# A nanobody against a DUF4325 domain-containing protein

A tyrosine in the short loop between a helix and a strand marked the site on the target, a DUF4325 domain-containing protein from Xanthomonadaceae. Every structure and binding effect described here was computed rather than measured.

Target sequence: MHSGEEFREDVARALLQQYEHVVFDLSGAAGYSSGFLDEAFGGLVRYYKIEELRQRIEIVAEDDPGAVETAWARIKDADKEARH

Starting nanobody: DVQLVESGGGLVQPGGSLRLSCAASGRTSRINTMGWFRQAPGKEREFVVAINRRGRTHDAVSLEGRFTISRDNAKNTVYLQINSLRPEDTAVYYCASPGRVYFSPGEIEVRYDYWGQGTLVTVSS

Predicted starting complex, target first:
């Protein structure tokens, strides 16, 4: 069972439906694959415009700043694909 | 940009009741949860109760059910009914709303970034 889609549907969406701003602190955990980040964060554009995501989420990974860049890259790529 | 304005504080006798109001204005379309905190003289601010847009409430266990929160979504206003007032309820009551929540594996921290000016409730015998 892959956790990226579950994270998006069970954690990220639930928090965004309840709170105006969500900080996702990925620090200290085992590494996150680009596939996880794509499903977890890239998939949010199914529900939110990228402009809204920029205002409402923050992604932090003090021990892996590359994961932050990857997550945002996946969001931007998914947004471009959704526009056609 | 959200503004919260409390009203309804005042002087009451022990055993009495009081109803506080908090009206939200500005970017209210994204406010889901609103809540109340209080700060008694010489003490740290403490959580009292909160309510989300769907009406689900969450209160501090120590309040023994004497505090009831409700909301009117059309007016972007929450109400705090305080019953059976005791001298230890004397405090400045603040309306607040979470500006952000911090998620990390294994924990969630709710941070209240929007605050009203406070309304004083004094319970004197």
């Amino acid at each position: 069972m892959h956790s990226g889609e579950e994270f998006r549907e069970d954690v990220a969406r639930a928090l965004l439906q309840q709170y105006e701003h969500v900080v996702f602190d990925l620090s200290g955990a085992a590494g996150y694959s680009s596939g996880f980040l794509d499903e977890a964060f890239g998939g949010l554009v199914r529900y939110y415009k990228i402009e809204e995501l920029r205002q409402r989420i923050e992604i932090v990974a003090e021990d892996d700043p590359g994961a932050v860049e990857t997550a945002w890259a996946r969001i931007k790529d998914a947004d471009k694909e959704a526009r056609h | 940009d959200v503004q919260l304005v409390e009203s309804g504080g005042g002087l009451v006798q022990p055993g009495g009741s009081l109803r506080l109001s908090c009206a939200a204005s500005g970017r209210t379309s994204r406010i889901n949860t609103m809540g109340w905190f209080r700060q008694a003289p010489g003490k740290e601010r403490e959580f009292v109760v909160a309510i989300n847009r769907r009406g689900r409430t969450h209160d501090a266990v120590s309040l023994e059910g004497r505090f009831t929160i409700s909301r009117d979504n059309a007016k972007n206003t929450v109400y705090l009914q305080i019953n059976s007032l005791r001298p230890e309820d004397t405090a400045v009551y603040y309306c607040a709303s979470p500006g952000r929540v911090y998620f990390s594996p294994g924990e969630i921290e709710v941070r209240y970034d929007y605050w009203g000016q406070g309304t004083l409730v004094t319970v004197s015998s």

Numbering runs sequentially along each chain, not by an antibody scheme. That tyrosine, target Tyr19, lay against Pro98, Val101 and Val110 of the binder's CDR3. Binder Gly99, Val101 and Phe103 made backbone hydrogen bonds along the target strand from His21 to Asp25.

## Mutant 1

With p.Arg27Thr + p.Phe103His, the binder was predicted to bind about as before, and the starting design remained the current lead. In CDR1, Thr27 gave up the arginine's salt bridge to target Glu20. His103 kept the backbone bonds to target Val23 and Asp25 and still met Phe7, Val11 and Leu15, losing only Phe24. Another flat ring apparently served on this hydrophobic patch.

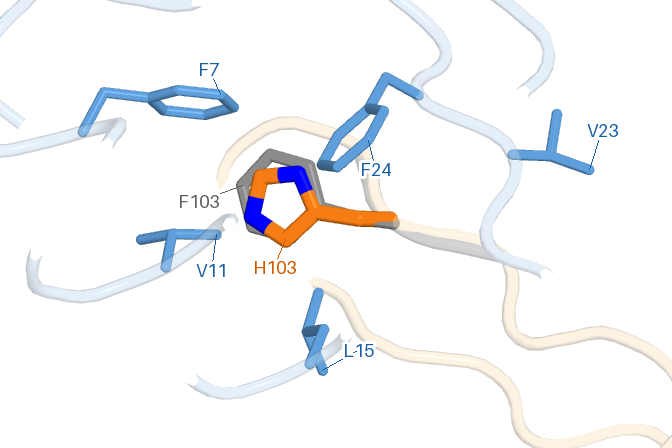
Binder p.Phe103His beside target Phe7, Val11, Leu15, Val23 and Phe24, with the old side chain gray, the new one orange and target residues blue. The close-ups each come from a single predicted structure, whose polar contacts are dashed; the description keeps to bonds found in a majority of the models.

## Mutant 2

The pair p.Thr33Pro + p.Ser104Arg yielded a binder expected to grip more firmly than the current lead, and both substitutions were kept. In CDR3, Ser104 had only grazed target Asp25, whereas the longer, positive arginine lay against it and formed a salt bridge. Pro33 in CDR1 brushed target Gln18, as threonine had. The charge pair was the likelier explanation, though neither substitution was tested alone.

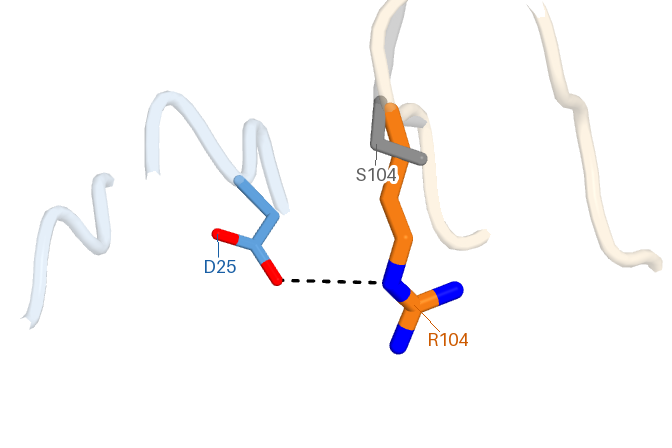
Binder p.Ser104Arg beside target Asp25.

## Mutant 3

Weaker binding was computed for p.Val101Phe, so valine stayed. It had rested against target Tyr19 and Val22 while its backbone bonded to His21 and Val23. The mutant could not be placed reliably on the target; perhaps a bulky ring did not fit where the two backbones ran so close.

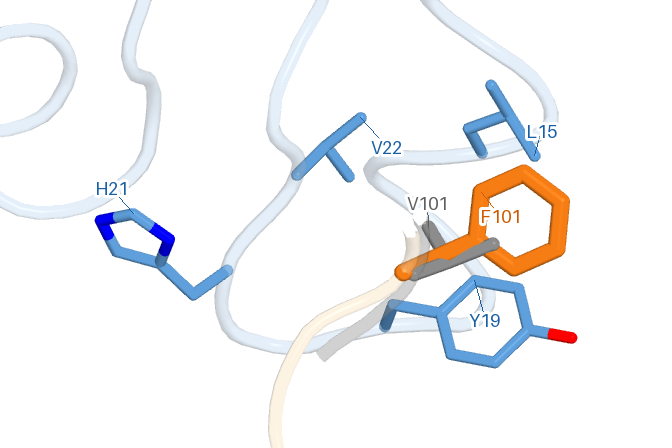
Binder p.Val101Phe among target Leu15, Tyr19, His21 and Val22.

## Mutant 4

The pair p.Arg54Asp + p.Pro98Ala seemed to enhance predicted affinity and was carried forward. In CDR2, Arg54 had made no lasting contact, and Asp54 only skimmed target Gln17 and Gln18. Position 98 held no stable contact in either design. Elsewhere, binder Arg53 settled against target Tyr19, and binder Arg30 left the like-charged target Arg56. Reduced repulsion may have helped, but the credit could not be divided.

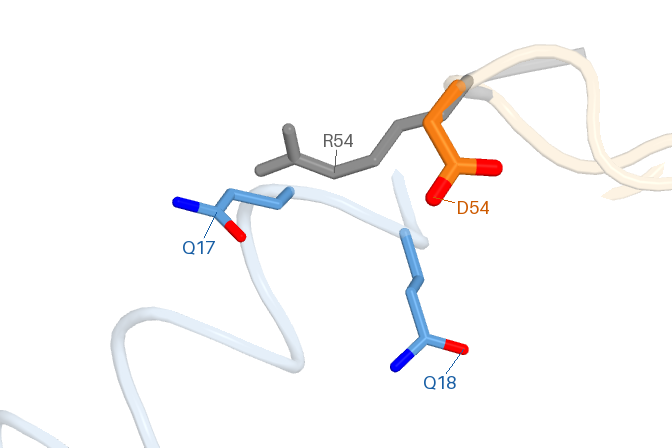
Binder p.Arg54Asp near target Gln17 and Gln18, with the old binder laid onto the new pose.

## Mutant 5

Carrying p.Asp54Thr + p.Phe103Ile, the binder was predicted to bind far less readily, and the pair was discarded. Asp54 had been peripheral, while Phe103 had engaged target Phe7, Val11, Leu15 and Phe24. No dependable complex emerged. Branched isoleucine may have been a poor replacement for a ring, although Thr54 could have contributed.

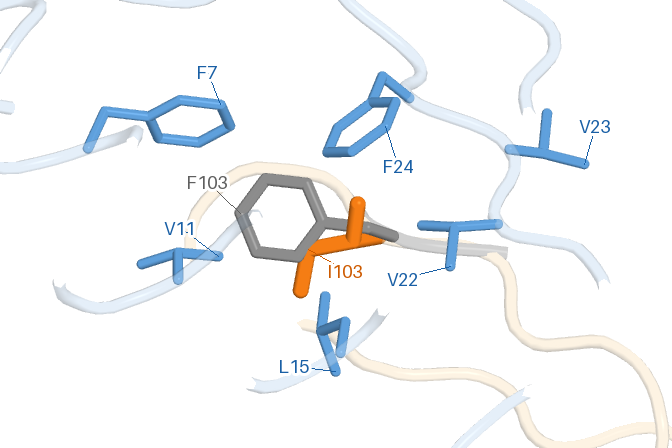
Binder p.Phe103Ile among target Phe7, Val11, Leu15, Val22, Val23 and Phe24.

## Mutant 6

The substitution p.Arg53Glu gave a binder modelled to grip less firmly, so arginine was retained. From CDR2, Arg53 had shared a backbone bond with target Gln18, contacted Tyr19 and formed a salt bridge with Glu20, despite lying near Arg56. Glu53 merely brushed Gln18 and Tyr19, and the binder shifted. Reversing the charge probably turned attraction to Glu20 into repulsion.

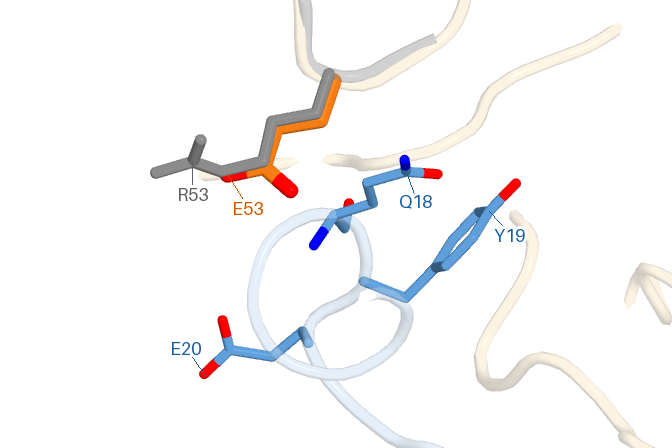
Binder p.Arg53Glu near target Gln18, Tyr19 and Glu20, with the old binder laid onto the new pose.

## Mutant 7

For p.Asp54Gln + p.Arg104Met, computed binding was weaker, and neither was kept. Gln54 gained a hydrogen bond to the backbone of target Gln17. Met104 still touched target Asp25 but, being neutral, lost the salt bridge. Binder Arg53 also lost its backbone bond to target Gln18 and its packing against Tyr19 and Glu20. These losses plausibly outweighed the new bond.

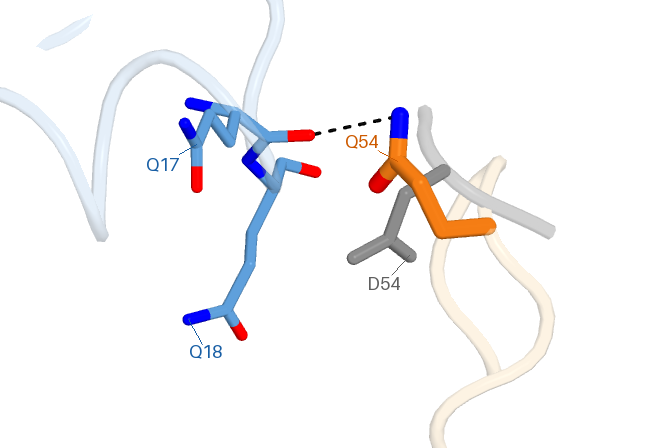
Binder p.Asp54Gln near target Gln17 and Gln18.

## Mutant 8

The substitution p.Pro33Phe appeared to diminish predicted affinity and was dropped. Pro33 by now leaned on target Tyr19, and phenylalanine did too. However, binder Arg53 lost Tyr19 and its backbone bond to target Gln18, suggesting that the larger ring displaced a neighbour.

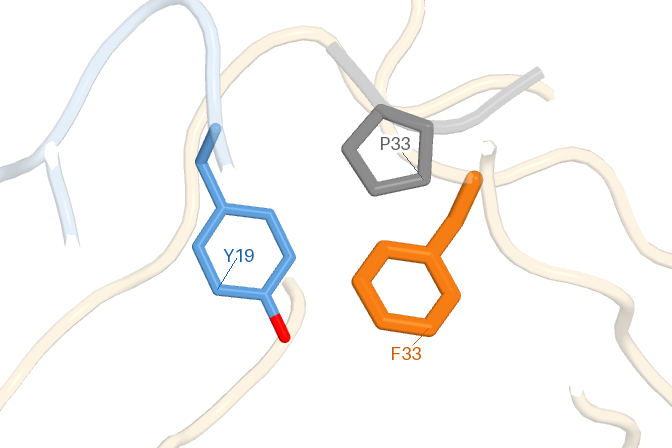
Binder p.Pro33Phe beside target Tyr19.

## Mutant 9

With p.Arg100Leu + p.Phe103Leu, the binder was expected to bind far less readily, and the current lead stood. Arg100 had lain across target His21 and Val23 and formed a salt bridge with Glu58, while Phe103 had covered the hydrophobic patch. The mutant had no trustworthy placement. Leucine offered neither charge nor ring, and either loss could have mattered.

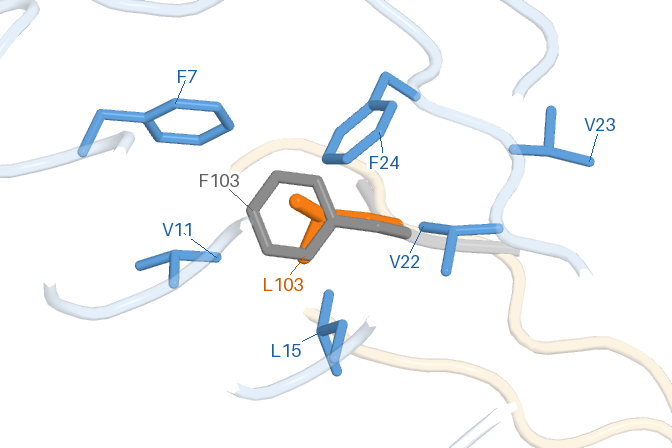
Binder p.Phe103Leu among target Phe7, Val11, Leu15, Val22, Val23 and Phe24.

## Mutant 10

The substitution p.Pro33Met produced a looser predicted grip, so proline stayed. Methionine preserved the contact with target Tyr19, yet binder Arg53 again lost that tyrosine and its backbone bond to target Gln18. A flexible chain thus fared like an aromatic ring, implying that proline's compactness or rigidity mattered here.

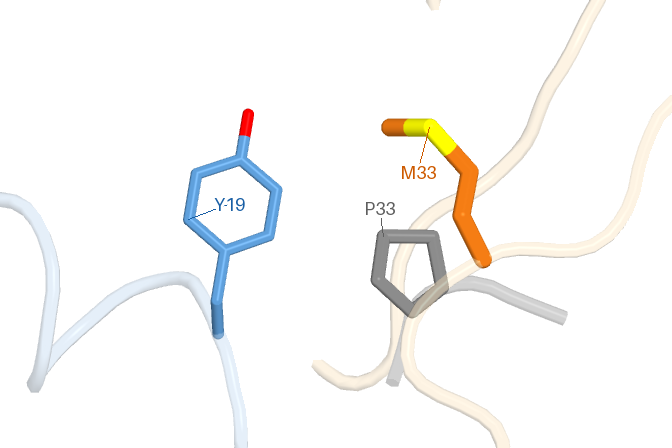
Binder p.Pro33Met beside target Tyr19.

## Mutant 11

For p.Arg30Glu + p.Val101Arg, computed binding was much weaker, and both were set aside. Arg30 in CDR1 had no persistent contact at this stage, whereas Val101 touched target Tyr19 and bonded to His21 and Val23. The mutant's position remained uncertain. A long, charged side chain within the strand pairing was the likelier cause, consistent with the phenylalanine result at 101, but Glu30 could not be excluded.

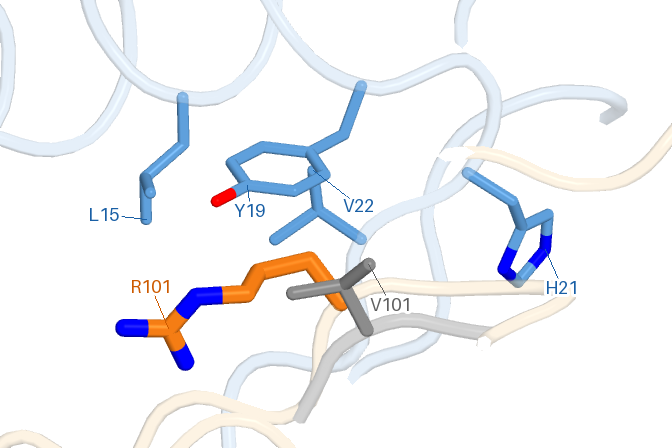
Binder p.Val101Arg among target Leu15, Tyr19, His21 and Val22.

## Mutant 12

The pair p.Asn52Ser + p.Ile108Pro seemed to lower modelled affinity and was not kept. Asn52 in CDR2 had lightly touched target Gln18 and Tyr19, and Ile108 in CDR3 had just reached Leu15. Neither smaller replacement held a contact. Those light touches may have counted, or proline may have distorted CDR3.

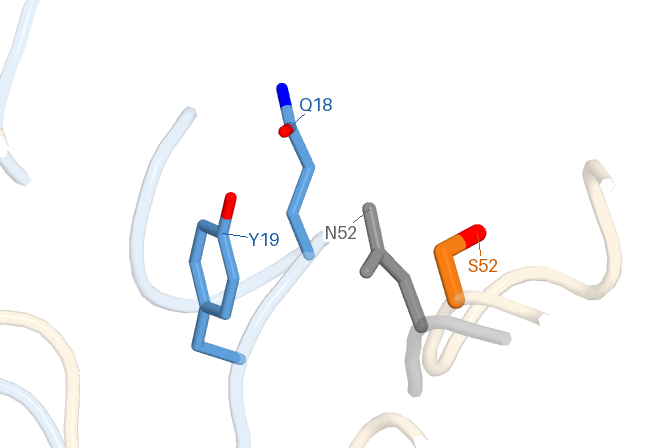
Binder p.Asn52Ser near target Gln18 and Tyr19.

## Mutant 13

Bearing p.Tyr102Asp, the binder was predicted to bind more readily and became the current lead. This CDR3 position met target Val23 before and after, so its own contacts did not explain the gain. Binder Gly99 added a backbone bond to target Glu20. Binder Arg53 gained a hydrogen bond to the backbone of target Gln17 and rearranged its bonding to Gln18, while ceasing to pack against Tyr19 and Glu20. The benefit may therefore have been indirect.

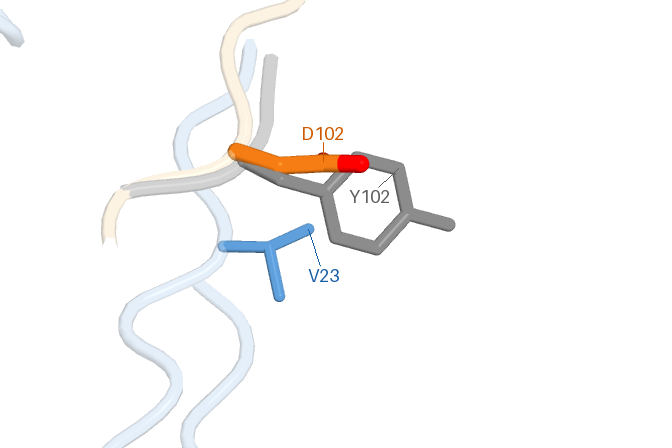
Binder p.Tyr102Asp beside target Val23.

## Mutant 14

The substitution p.Ile108Leu yielded a binder expected to hold less firmly, and isoleucine remained. Leucine pressed against target Leu15, which isoleucine had only grazed, and binder Arg30 gained a salt bridge to target Glu52. However, binder Val101 lost Leu15, so the new packing may have replaced a more useful contact.

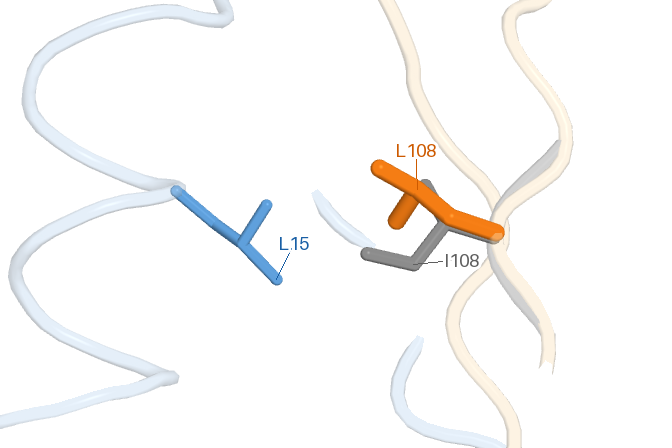
Binder p.Ile108Leu beside target Leu15.

## Mutant 15

For p.Ser29Lys, the computation gave weaker binding, and serine was retained. Neither residue at this CDR1 position contacted the target consistently. Binder Arg53 lost hydrogen bonds to target Gln17 and Gln18, and binder Asp102 left target Val23. How lysine caused these changes was unclear.

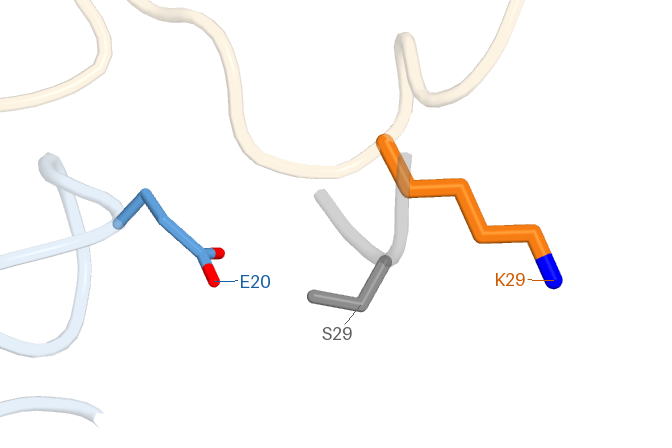
Binder p.Ser29Lys with target Glu20.

## Mutant 16

The substitution p.Gly99Pro seemed to enhance predicted affinity and was adopted. Like glycine, Pro99 made backbone bonds with target Glu20 and His21. Binder Arg53 lost its bond to target Gln17 and approached the like-charged Arg56, so contacts did not account for the improvement. Proline may have stiffened CDR3 in a shape suited to strand pairing.

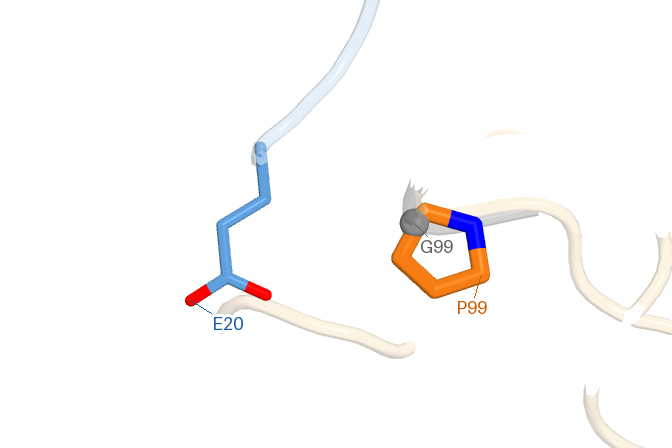
Binder p.Gly99Pro beside target Glu20.

## The final design and the target's preferences

Mutant 16 was the best overall, with a confidently modelled interface and far better predicted binding than the start. It carried p.Thr33Pro + p.Arg54Asp + p.Pro98Ala + p.Gly99Pro + p.Tyr102Asp + p.Ser104Arg.

Final sequence: DVQLVESGGGLVQPGGSLRLSCAASGRTSRINPMGWFRQAPGKEREFVVAINRDGRTHDAVSLEGRFTISRDNAKNTVYLQINSLRPEDTAVYYCASAPRVDFRPGEIEVRYDYWGQGTLVTVSS

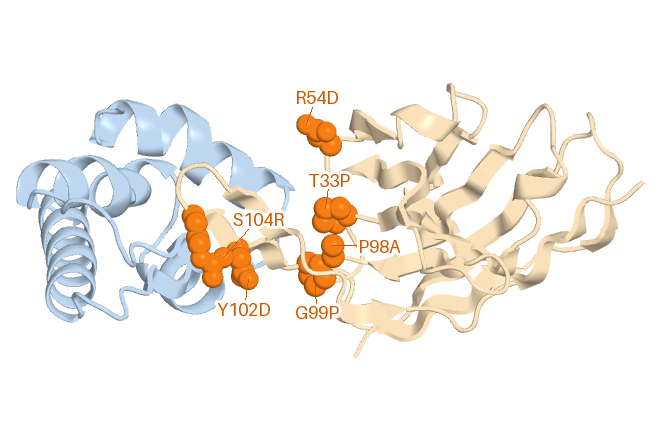
The whole final complex, with the target pale blue, the binder pale orange and side chains that differ from the start as orange spheres.

The predictions favored a CDR3 whose backbone paired with target Glu20 to Asp25 through binder positions 99, 101 and 103. They preferred rigid proline at 99, compact valine at 101 and a flat ring at 103 against target Phe7, Val11 and Leu15. Beside these, aspartate outperformed tyrosine at 102, and a positive charge at 104 appeared to suit target Asp25. Around target Gln18 and Tyr19, they favored binder Pro33 and Arg53.

They disfavored larger side chains at binder positions 33 and 101, glutamate at 53, lysine at 29 and leucine at 108. Aliphatic residues at 103 also looked unfavorable, though tested only in pairs. An added contact was no assurance of better predicted binding when neighbouring residues lost theirs.